Engineer: The target is a YCII-related domain-containing protein from Actinomycetes.

Target sequence: MQDPLGDRRRRRGAPQDHRRGAADVTRFVVLIAYGSSEWDGASAETRDYYFRAHDAFSAYVAEHGTEHSSGALADPGAATTVRRAGRARDGDVVVTIGPFAETTEQVGGYYDVELPDLDHAITAASLLPAAYSVEIRPTITIT

Starting minibinder: SRYFKSSKEKLQAFFFLKANLREYFPGVVFTNELLRENKDRIVEVLEEEGVSSEFIDLLRRFVED

Predicted structure:
């Protein structure tokens, strides 16, 4: 019988090493993008679909790998872009409101996960709501 | 939704809750179902840890919505 909340009594101790026998994994950043009107008038049924889809994604990742973090991003109007004039080392700092790229869809959320390979990441992403555009980007490993 | 302006806002709350709960429940897979089924235990732990009443109220609203 598993306790879904884990073992509270092992806080602040050295973590158990469970890496023995684990398969190789790749770390992916999974970026979730959608259009500004995607959520307009969403019914309770649509809301339930979104939650079931996100739950399915998390369950798949937990079965085949690890979710390190995830988050929802504020709307693009809360983004701030900082650059240097002329991209020069001595260029003035230029601060503008909004994302650095203006697109029809904007990133609204992310997952940071480890999975065995890209095929697993594609399968996981396919579980997310169909209205999302999902970009899967492996992080670079240098050995 | 009784507590959230939109389905988007509730989903954003879900991610916010997950991000902040990881510190107290290492290795846990947080799903909507897990939060709903374990709310009382989670709240008890958060209260023991001195987590803000604002965060705990958010968790309650999310689960009860």
């Amino acid at each position: 019988m598993q306790d879904p909340l884990g073992d509270r009594r092992r806080r602040r101790g050295a973590p158990q090493d469970h890496r023995r026998g684990a398969a190789d994994v790749t770390r992916f950043v999974v970026l979730i993008a959608y259009g500004s009107s995607e959520w307009d008038g969403a019914s309770a049924e649509t809301r339930d679909y979104y939650f079931r889809a996100h739950d399915a994604f998390s369950a798949y990742v937990a079965e085949h790998g690890t979710e390190h973090s995830s988050g929802a991003l504020a709307d693009p109007g809360a983004a701030t872009t900082v650059r240097r004039a002329g991209r020069a080392r001595d260029g003035d700092v230029v601060v503008t409101i909004g994302p650095f790229a203006e697109t029809t869809e904007q990133v609204g959320g992310y997952y940071d996960v480890e999975l065995p390979d890209l095929d697993h990441a594609i399968t996981a992403a396919s579980l997310l709501p169909a209205a999302y555009s999902v970009e899967i980007r492996p992080t670079i490993t240098i050995t | 939704s009784r507590y959230f302006k939109s389905s988007k806002e509730k989903l954003q709350a879900f991610f916010f809750l997950k991000a902040n709960l990881r510190e107290y429940f290492p290795g846990v897979v947080f799903t909507n179902e897990l939060l709903r089924e374990n709310k009382d235990r989670i709240v008890e732990v958060l209260e023991e840890e001195g987590v803000s009443s604002e965060f705990i109220d958010l968790l309650r609203r999310f689960v009860e919505d």

Analyst: All structures and outcomes here are computed predictions rather than measurements, so real binding may differ.

Engineer: What does K10->L + F62->Y do to the binder?

Analyst: It is expected to enhance affinity greatly, and becomes the baseline. In binder helix 1, K10 touches target F51 but puts a positive charge beside target R47. Leucine instead packs against the target's W39, R47 and Y50. In helix 3, Y62 keeps phenylalanine's contact with target F51 and adds hydrogen bonds to R47. The pose shifts too. Relieving charge repulsion probably helps, though neither edit is tested alone.

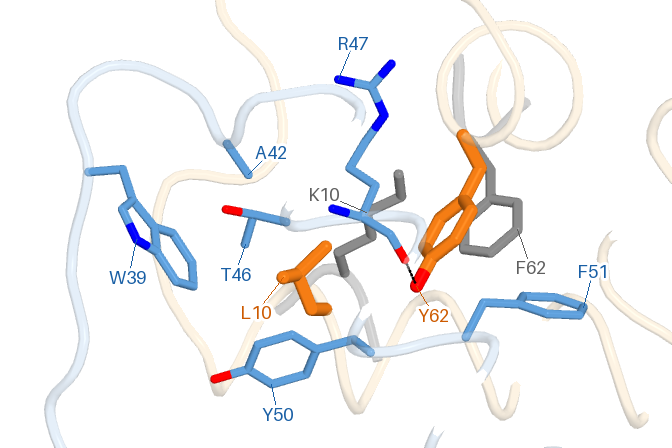
K10->L + F62->Y near target W39, R47, Y50 and F51, with old side chains gray, new ones orange and target residues blue. Throughout, dashed lines are the polar contacts of just the one model drawn; the text follows the consensus of the predictions, so the two can differ.

Engineer: With those carried forward, what about S7->V + F14->H in helix 1?

Analyst: The modelled interface deteriorates sharply. Binder S7 hydrogen-bonds to the target backbone at Y34, G35 and S37, whereas valine only packs against nearby aromatics. Histidine at binder position 14 still meets target H54 but loses F51. Either loss could matter.

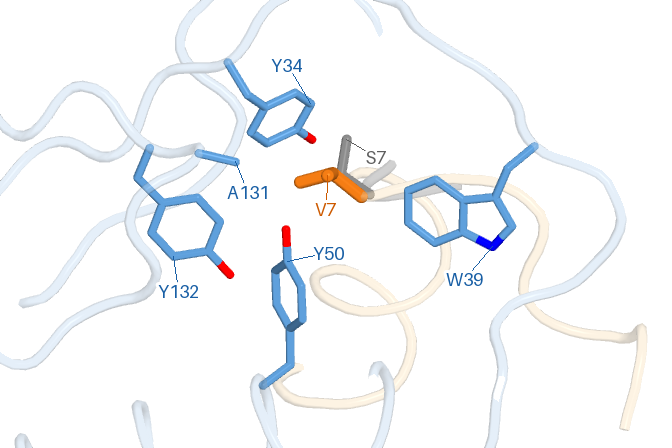
S7->V among target Y34, W39, Y50 and Y132.

Engineer: How does F15->Y + E64->R fare?

Analyst: It underperforms badly in silico, with no reliable pose. Binder F15, in helix 1, lies against target H54, S70, G71, A72 and Y111, where an added hydroxyl may fit poorly. The other edit reverses a charge in the binder's tail, near target R47.

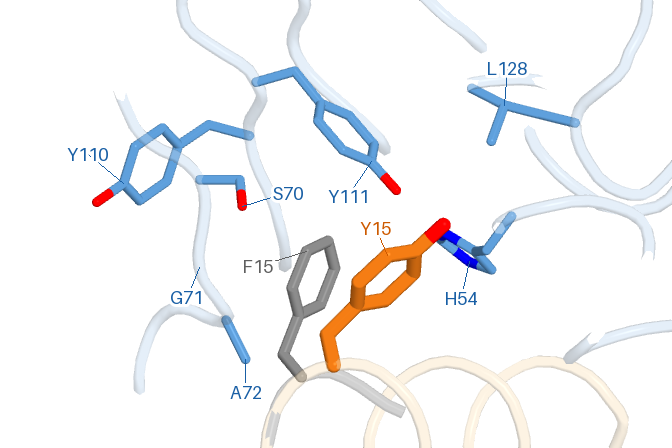
F15->Y overlaid on the baseline pose, beside target H54, A72 and Y111.

Engineer: And L10->Y + F15->L?

Analyst: Predicted binding is greatly reduced, and the binder cannot be placed with confidence. Tyrosine may be too bulky where binder L10 meets target W39, R47 and Y50, while leucine may cover less of the surface under binder F15.

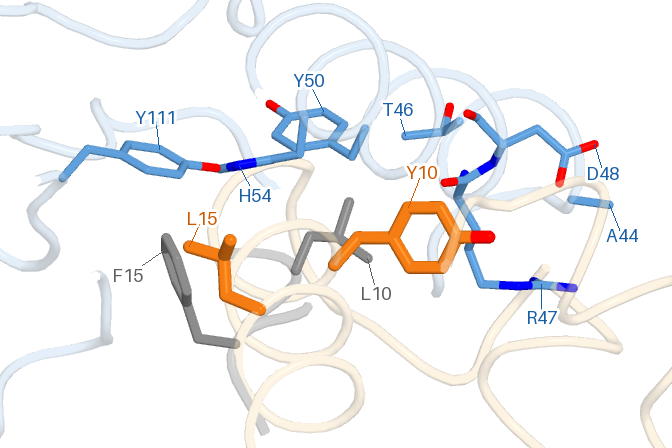
L10->Y + F15->L overlaid on the baseline pose, near target R47, Y50, H54 and Y111.

Engineer: What happens in helix 2 with L35->D + R36->I?

Analyst: This mutant is expected to be a far weaker binder. Binder L35 rests on target F51, and binder R36 forms a salt bridge with target D48. Neither replacement holds a steady contact, and charged aspartate is generally a poor substitute for leucine against an aromatic ring.

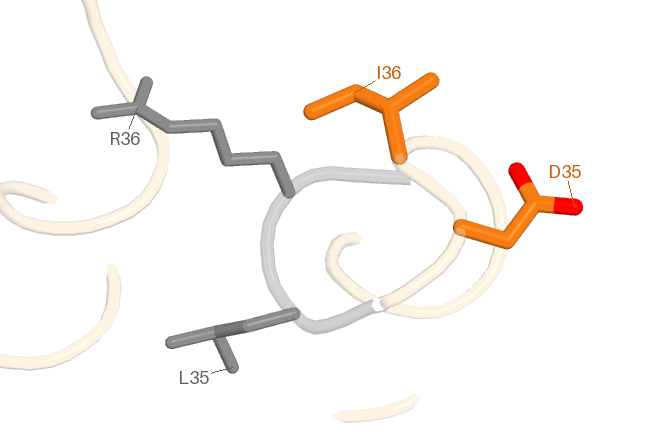
L35->D + R36->I, with no target residue close enough to be drawn.

Engineer: What comes of S7->F + E64->Q?

Analyst: A large drop in predicted binding. Binder F7 packs against target W39, R47 and Y50, but serine's hydrogen bonds vanish, as does the tail's bond from position 64 to target R47. The pose shifts, and binder F4 and K5 lose their backbone pairing with target A42 and W39. The new packing apparently does not compensate.

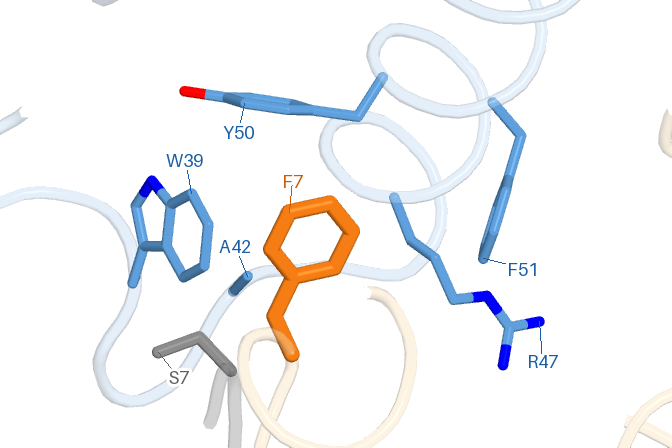
S7->F beside target W39, R47 and Y50.

Engineer: Suppose both neighbouring phenylalanines change, as F14->L + F15->I?

Analyst: That is expected to reduce affinity severely, and no dependable pose emerges. The two binder rings together span target F51, H54 and Y111. Smaller, branched side chains may not reproduce that broad surface.

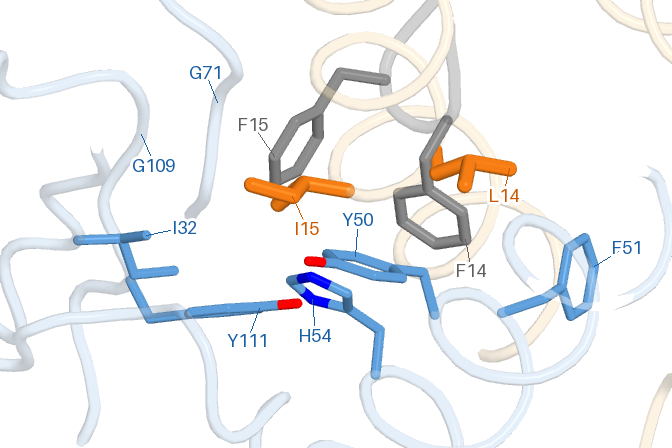
F14->L + F15->I with target F51, H54, G71 and Y111.

Engineer: How about S7->D + F15->I?

Analyst: It falls far below the baseline in silico, with its placement unresolved. Aspartate brings a charge to where binder S7 bonds with the target backbone, and isoleucine changes the shape facing target G71 and A72. The two effects cannot be separated.

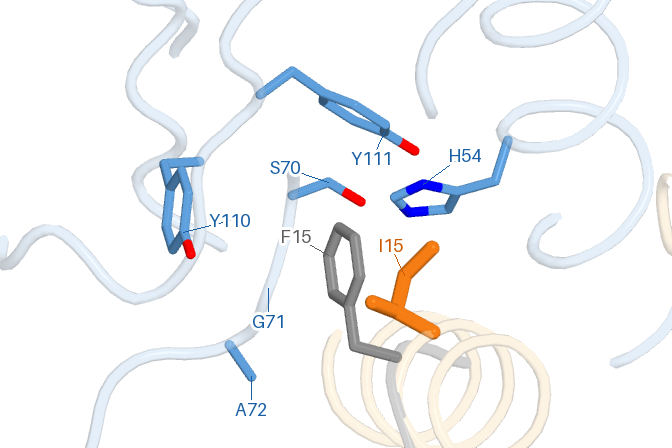
F15->I overlaid on the baseline pose, near target H54, G71 and A72.

Engineer: And Y3->E + F15->Y?

Analyst: A much weaker binder is expected, again without a trustworthy pose. Binder Y3, in the opening loop, pairs with target A42 through its backbone, so that contact says little about glutamate. Both mutants carrying Y15 fare poorly, which casts suspicion on the hydroxyl without isolating it.

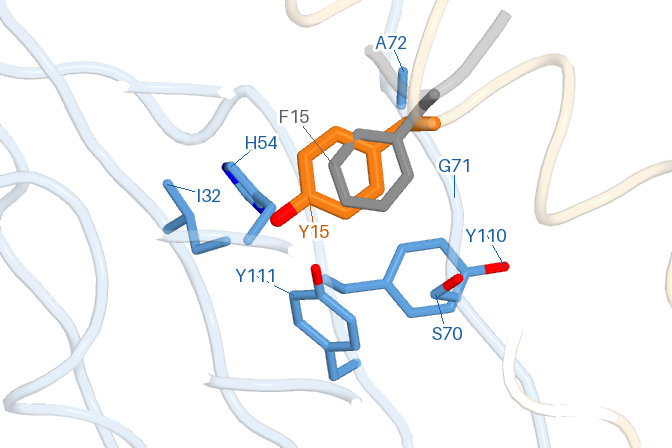
F15->Y among target I32, H54, S70 and Y111.

Engineer: What is the effect of K8->E + N32->E?

Analyst: Predicted binding is strongly reduced, and the pose is uncertain. Binder K8, in helix 1, touches target Y34 and forms a salt bridge with D75, which glutamate would probably repel. Binder N32, in helix 2, bonds through its backbone to target D55, so that edit also brings acids together.

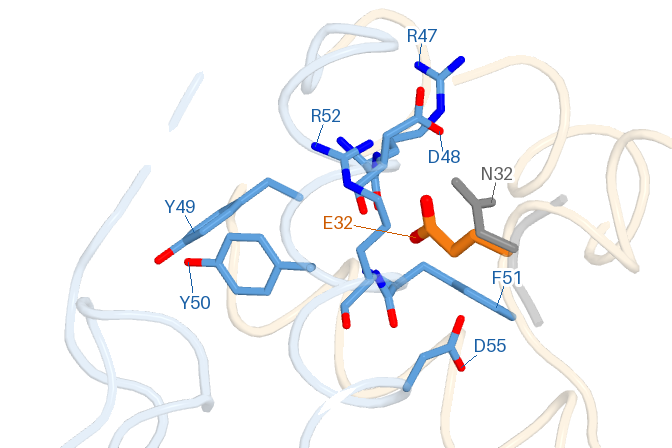
N32->E overlaid on the baseline pose, near target D48, F51, R52 and D55.

Engineer: Where does K5->F + L10->F land?

Analyst: Far behind the baseline in silico, with no convincing placement. Binder K5 makes a loop backbone bond to target W39, and binder L10 packs against the same tryptophan. Two new rings might crowd that area.

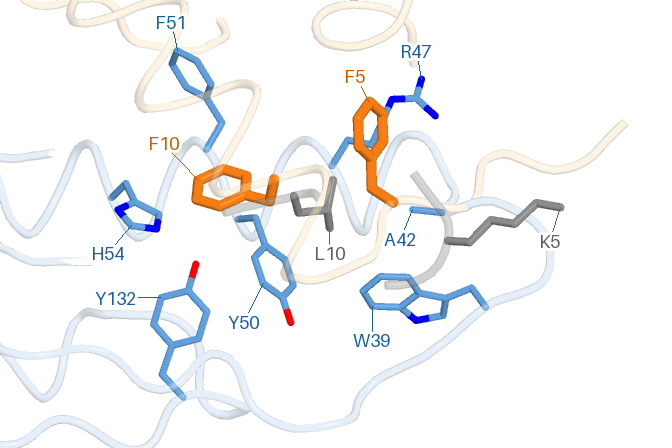
K5->F + L10->F overlaid on the baseline pose, around target W39, R47 and Y50.

Engineer: What about L10->M + F15->V?

Analyst: The pair is expected to reduce affinity greatly, and yields no reliable contacts to inspect. Methionine keeps binder position 10 hydrophobic but is more flexible, while valine may be too short to reach across target H54, A72 and Y111.

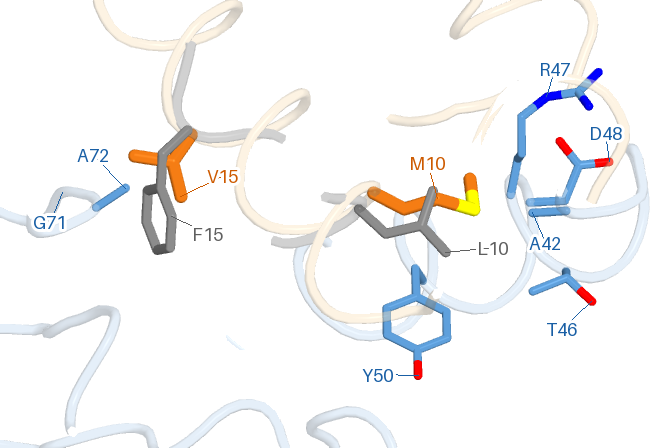
L10->M + F15->V overlaid on the baseline pose, near target R47, Y50, G71 and A72.

Engineer: How does K18->R + R41->Q fare?

Analyst: Predicted binding is improved, and this mutant becomes the baseline. In binder helix 1, K18 has a salt bridge to target E67 and a hydrogen bond to S70; arginine trades these for a hydrogen bond to target S58. Binder Q12 also gains one to target D75. Position 41, in helix 2, has no steady target contact before or after. The rearranged polar contacts may explain the gain, but an indirect effect of Q41 remains possible.

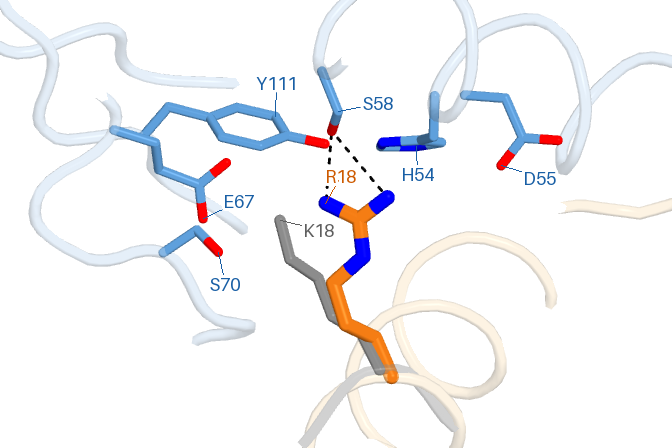
K18->R with target S58, E67 and S70.

Engineer: From that baseline, what does F4->L + F14->Y do?

Analyst: The modelled interface deteriorates greatly. Binder Y14 retains packing against target F51 and H54 and adds a hydrogen bond to D55. In the binder's loop, L4 gains a backbone bond to target A42, where F4 now has no steady contact. However, binder L11 loses target Y34, and binder Q12 loses target D75. Those losses may outweigh the gains, though they do not clearly explain so large a drop.

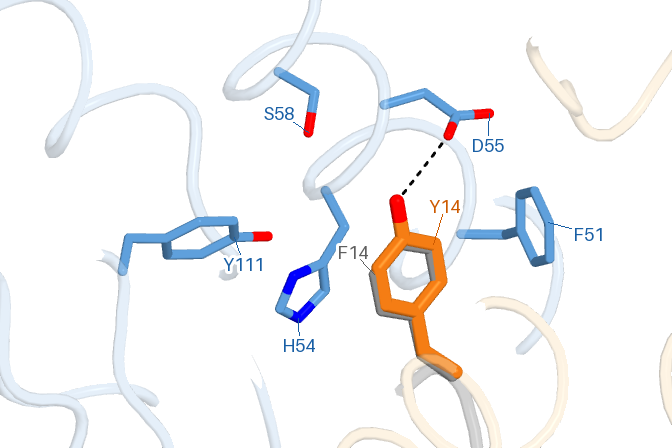
F14->Y beside target F51, H54 and D55.

Engineer: And F15->N + E64->F?

Analyst: This is expected to be a much weaker binder, with no settled pose. Small, polar asparagine probably cannot replace binder F15 against target H54, G71, A72 and Y111. Binder E64 has no steady contact in this baseline, although its edit could still contribute.

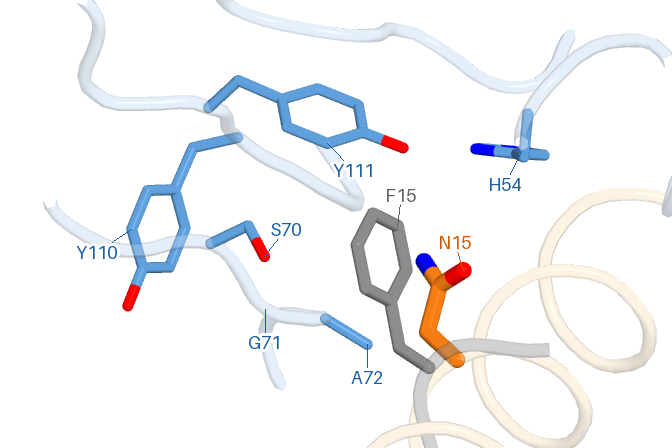
F15->N overlaid on the baseline pose, near target H54, G71, A72 and Y111.

Engineer: What happens with L10->K + N32->Y?

Analyst: It underperforms heavily in silico and cannot be placed reliably. Lysine replaces the leucine resting on target W39 and may restore the repulsion with target R47. Binder N32 only grazes target D48 and F51, and tyrosine's effect there is unclear.

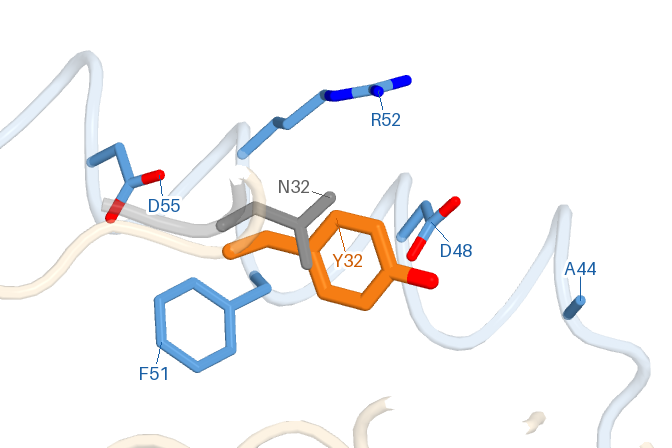
N32->Y overlaid on the baseline pose, near target D48, F51 and D55.

Engineer: How about K5->E + F15->M?

Analyst: Predicted binding is essentially unchanged, so the baseline stays. Neither lysine nor glutamate at binder position 5 holds a steady contact. Binder M15 gives up the ring's contacts and packs against target Y34 instead. A flexible hydrophobic chain can apparently find another resting place, so a ring is not strictly required.

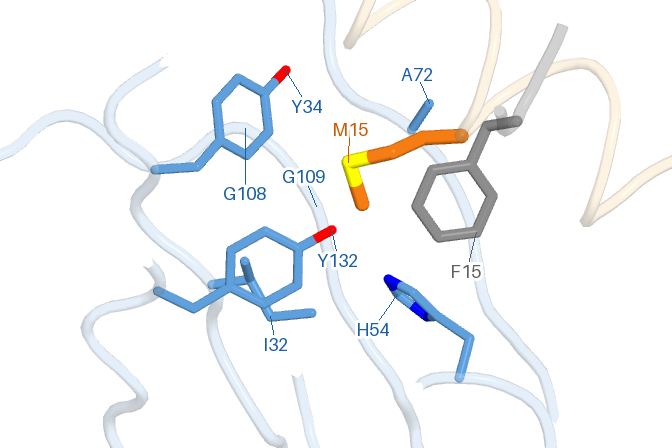
F15->M among target I32, Y34, H54 and A72.

Engineer: What does R18->K + N32->Y give?

Analyst: It is expected to reduce affinity. Binder K18 regains target E67 and S70 in place of S58, while binder Y32 hydrogen-bonds to target R47, D48 and D55 and packs against F51. Yet binder Q12 loses target D75, and binder L35 loses target F51. Contacts gained at the edited sites may come at the expense of more useful ones elsewhere.

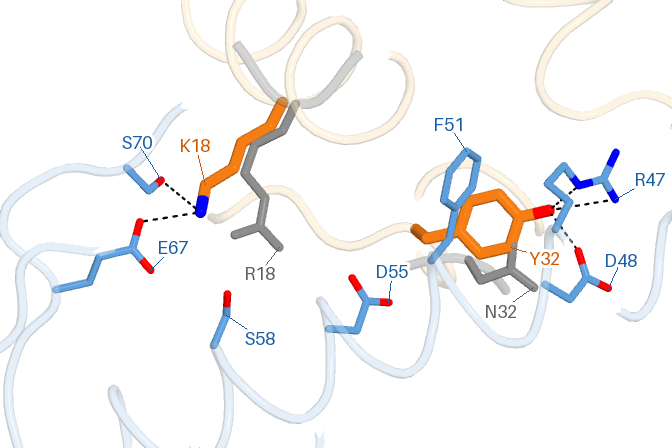
R18->K + N32->Y with target R47, D48, S58, E67 and S70.

Engineer: And K5->Q + Y62->F?

Analyst: The mutant underperforms the baseline in silico. Binder Q5 gains a backbone bond to target W39. Binder F62 keeps tyrosine's backbone bond and packing with target R47, and also touches F51. These contacts do not explain the decline, and it cannot be assigned to the missing hydroxyl alone.

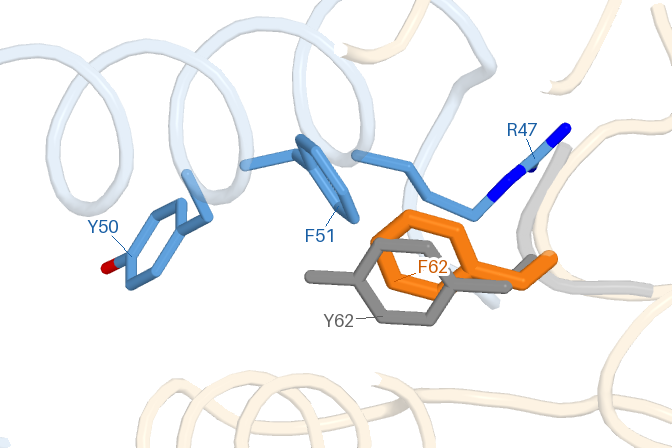
Y62->F beside target R47, Y50 and F51.

Engineer: Which design is best overall?

Analyst: The one carrying K10->L + K18->R + R41->Q + F62->Y. Its interface is confidently predicted, and it is expected to be a far stronger binder than the start.

Final sequence: SRYFKSSKELLQAFFFLRANLREYFPGVVFTNELLRENKDQIVEVLEEEGVSSEFIDLLRRYVED

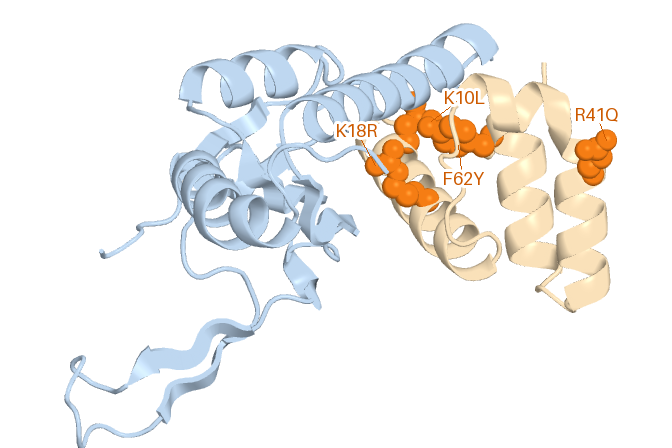
The final complex, with the target pale blue, the binder pale orange and side chains that differ from the start as orange spheres.

Engineer: What does this target want from a binder?

Analyst: The predictions favor a hydrophobic face on helix 1, with L10 against target W39, L11 against target Y34, F14 across target F51 and H54, and F15 over target H54, G71, A72 and Y111. Methionine appears tolerable at position 15, at least alongside K5->E.

Around that face they favor polar side chains: a small S7 near target W39, K8 and Q12 pairing with target D75, R18 bonding to target S58, and R22 bridging to target E67. From the other helices, binder L35 covers target F51 and binder Y62 meets target R47.

They disfavor lysine or a ring at binder position 10, acids at 8 or 35, the tested replacements of S7 and F14, and branched or polar side chains at 15. Every edit comes paired with another, so these preferences are inferences. Judge each change across the whole interface, because extra local contacts can accompany weaker predicted binding.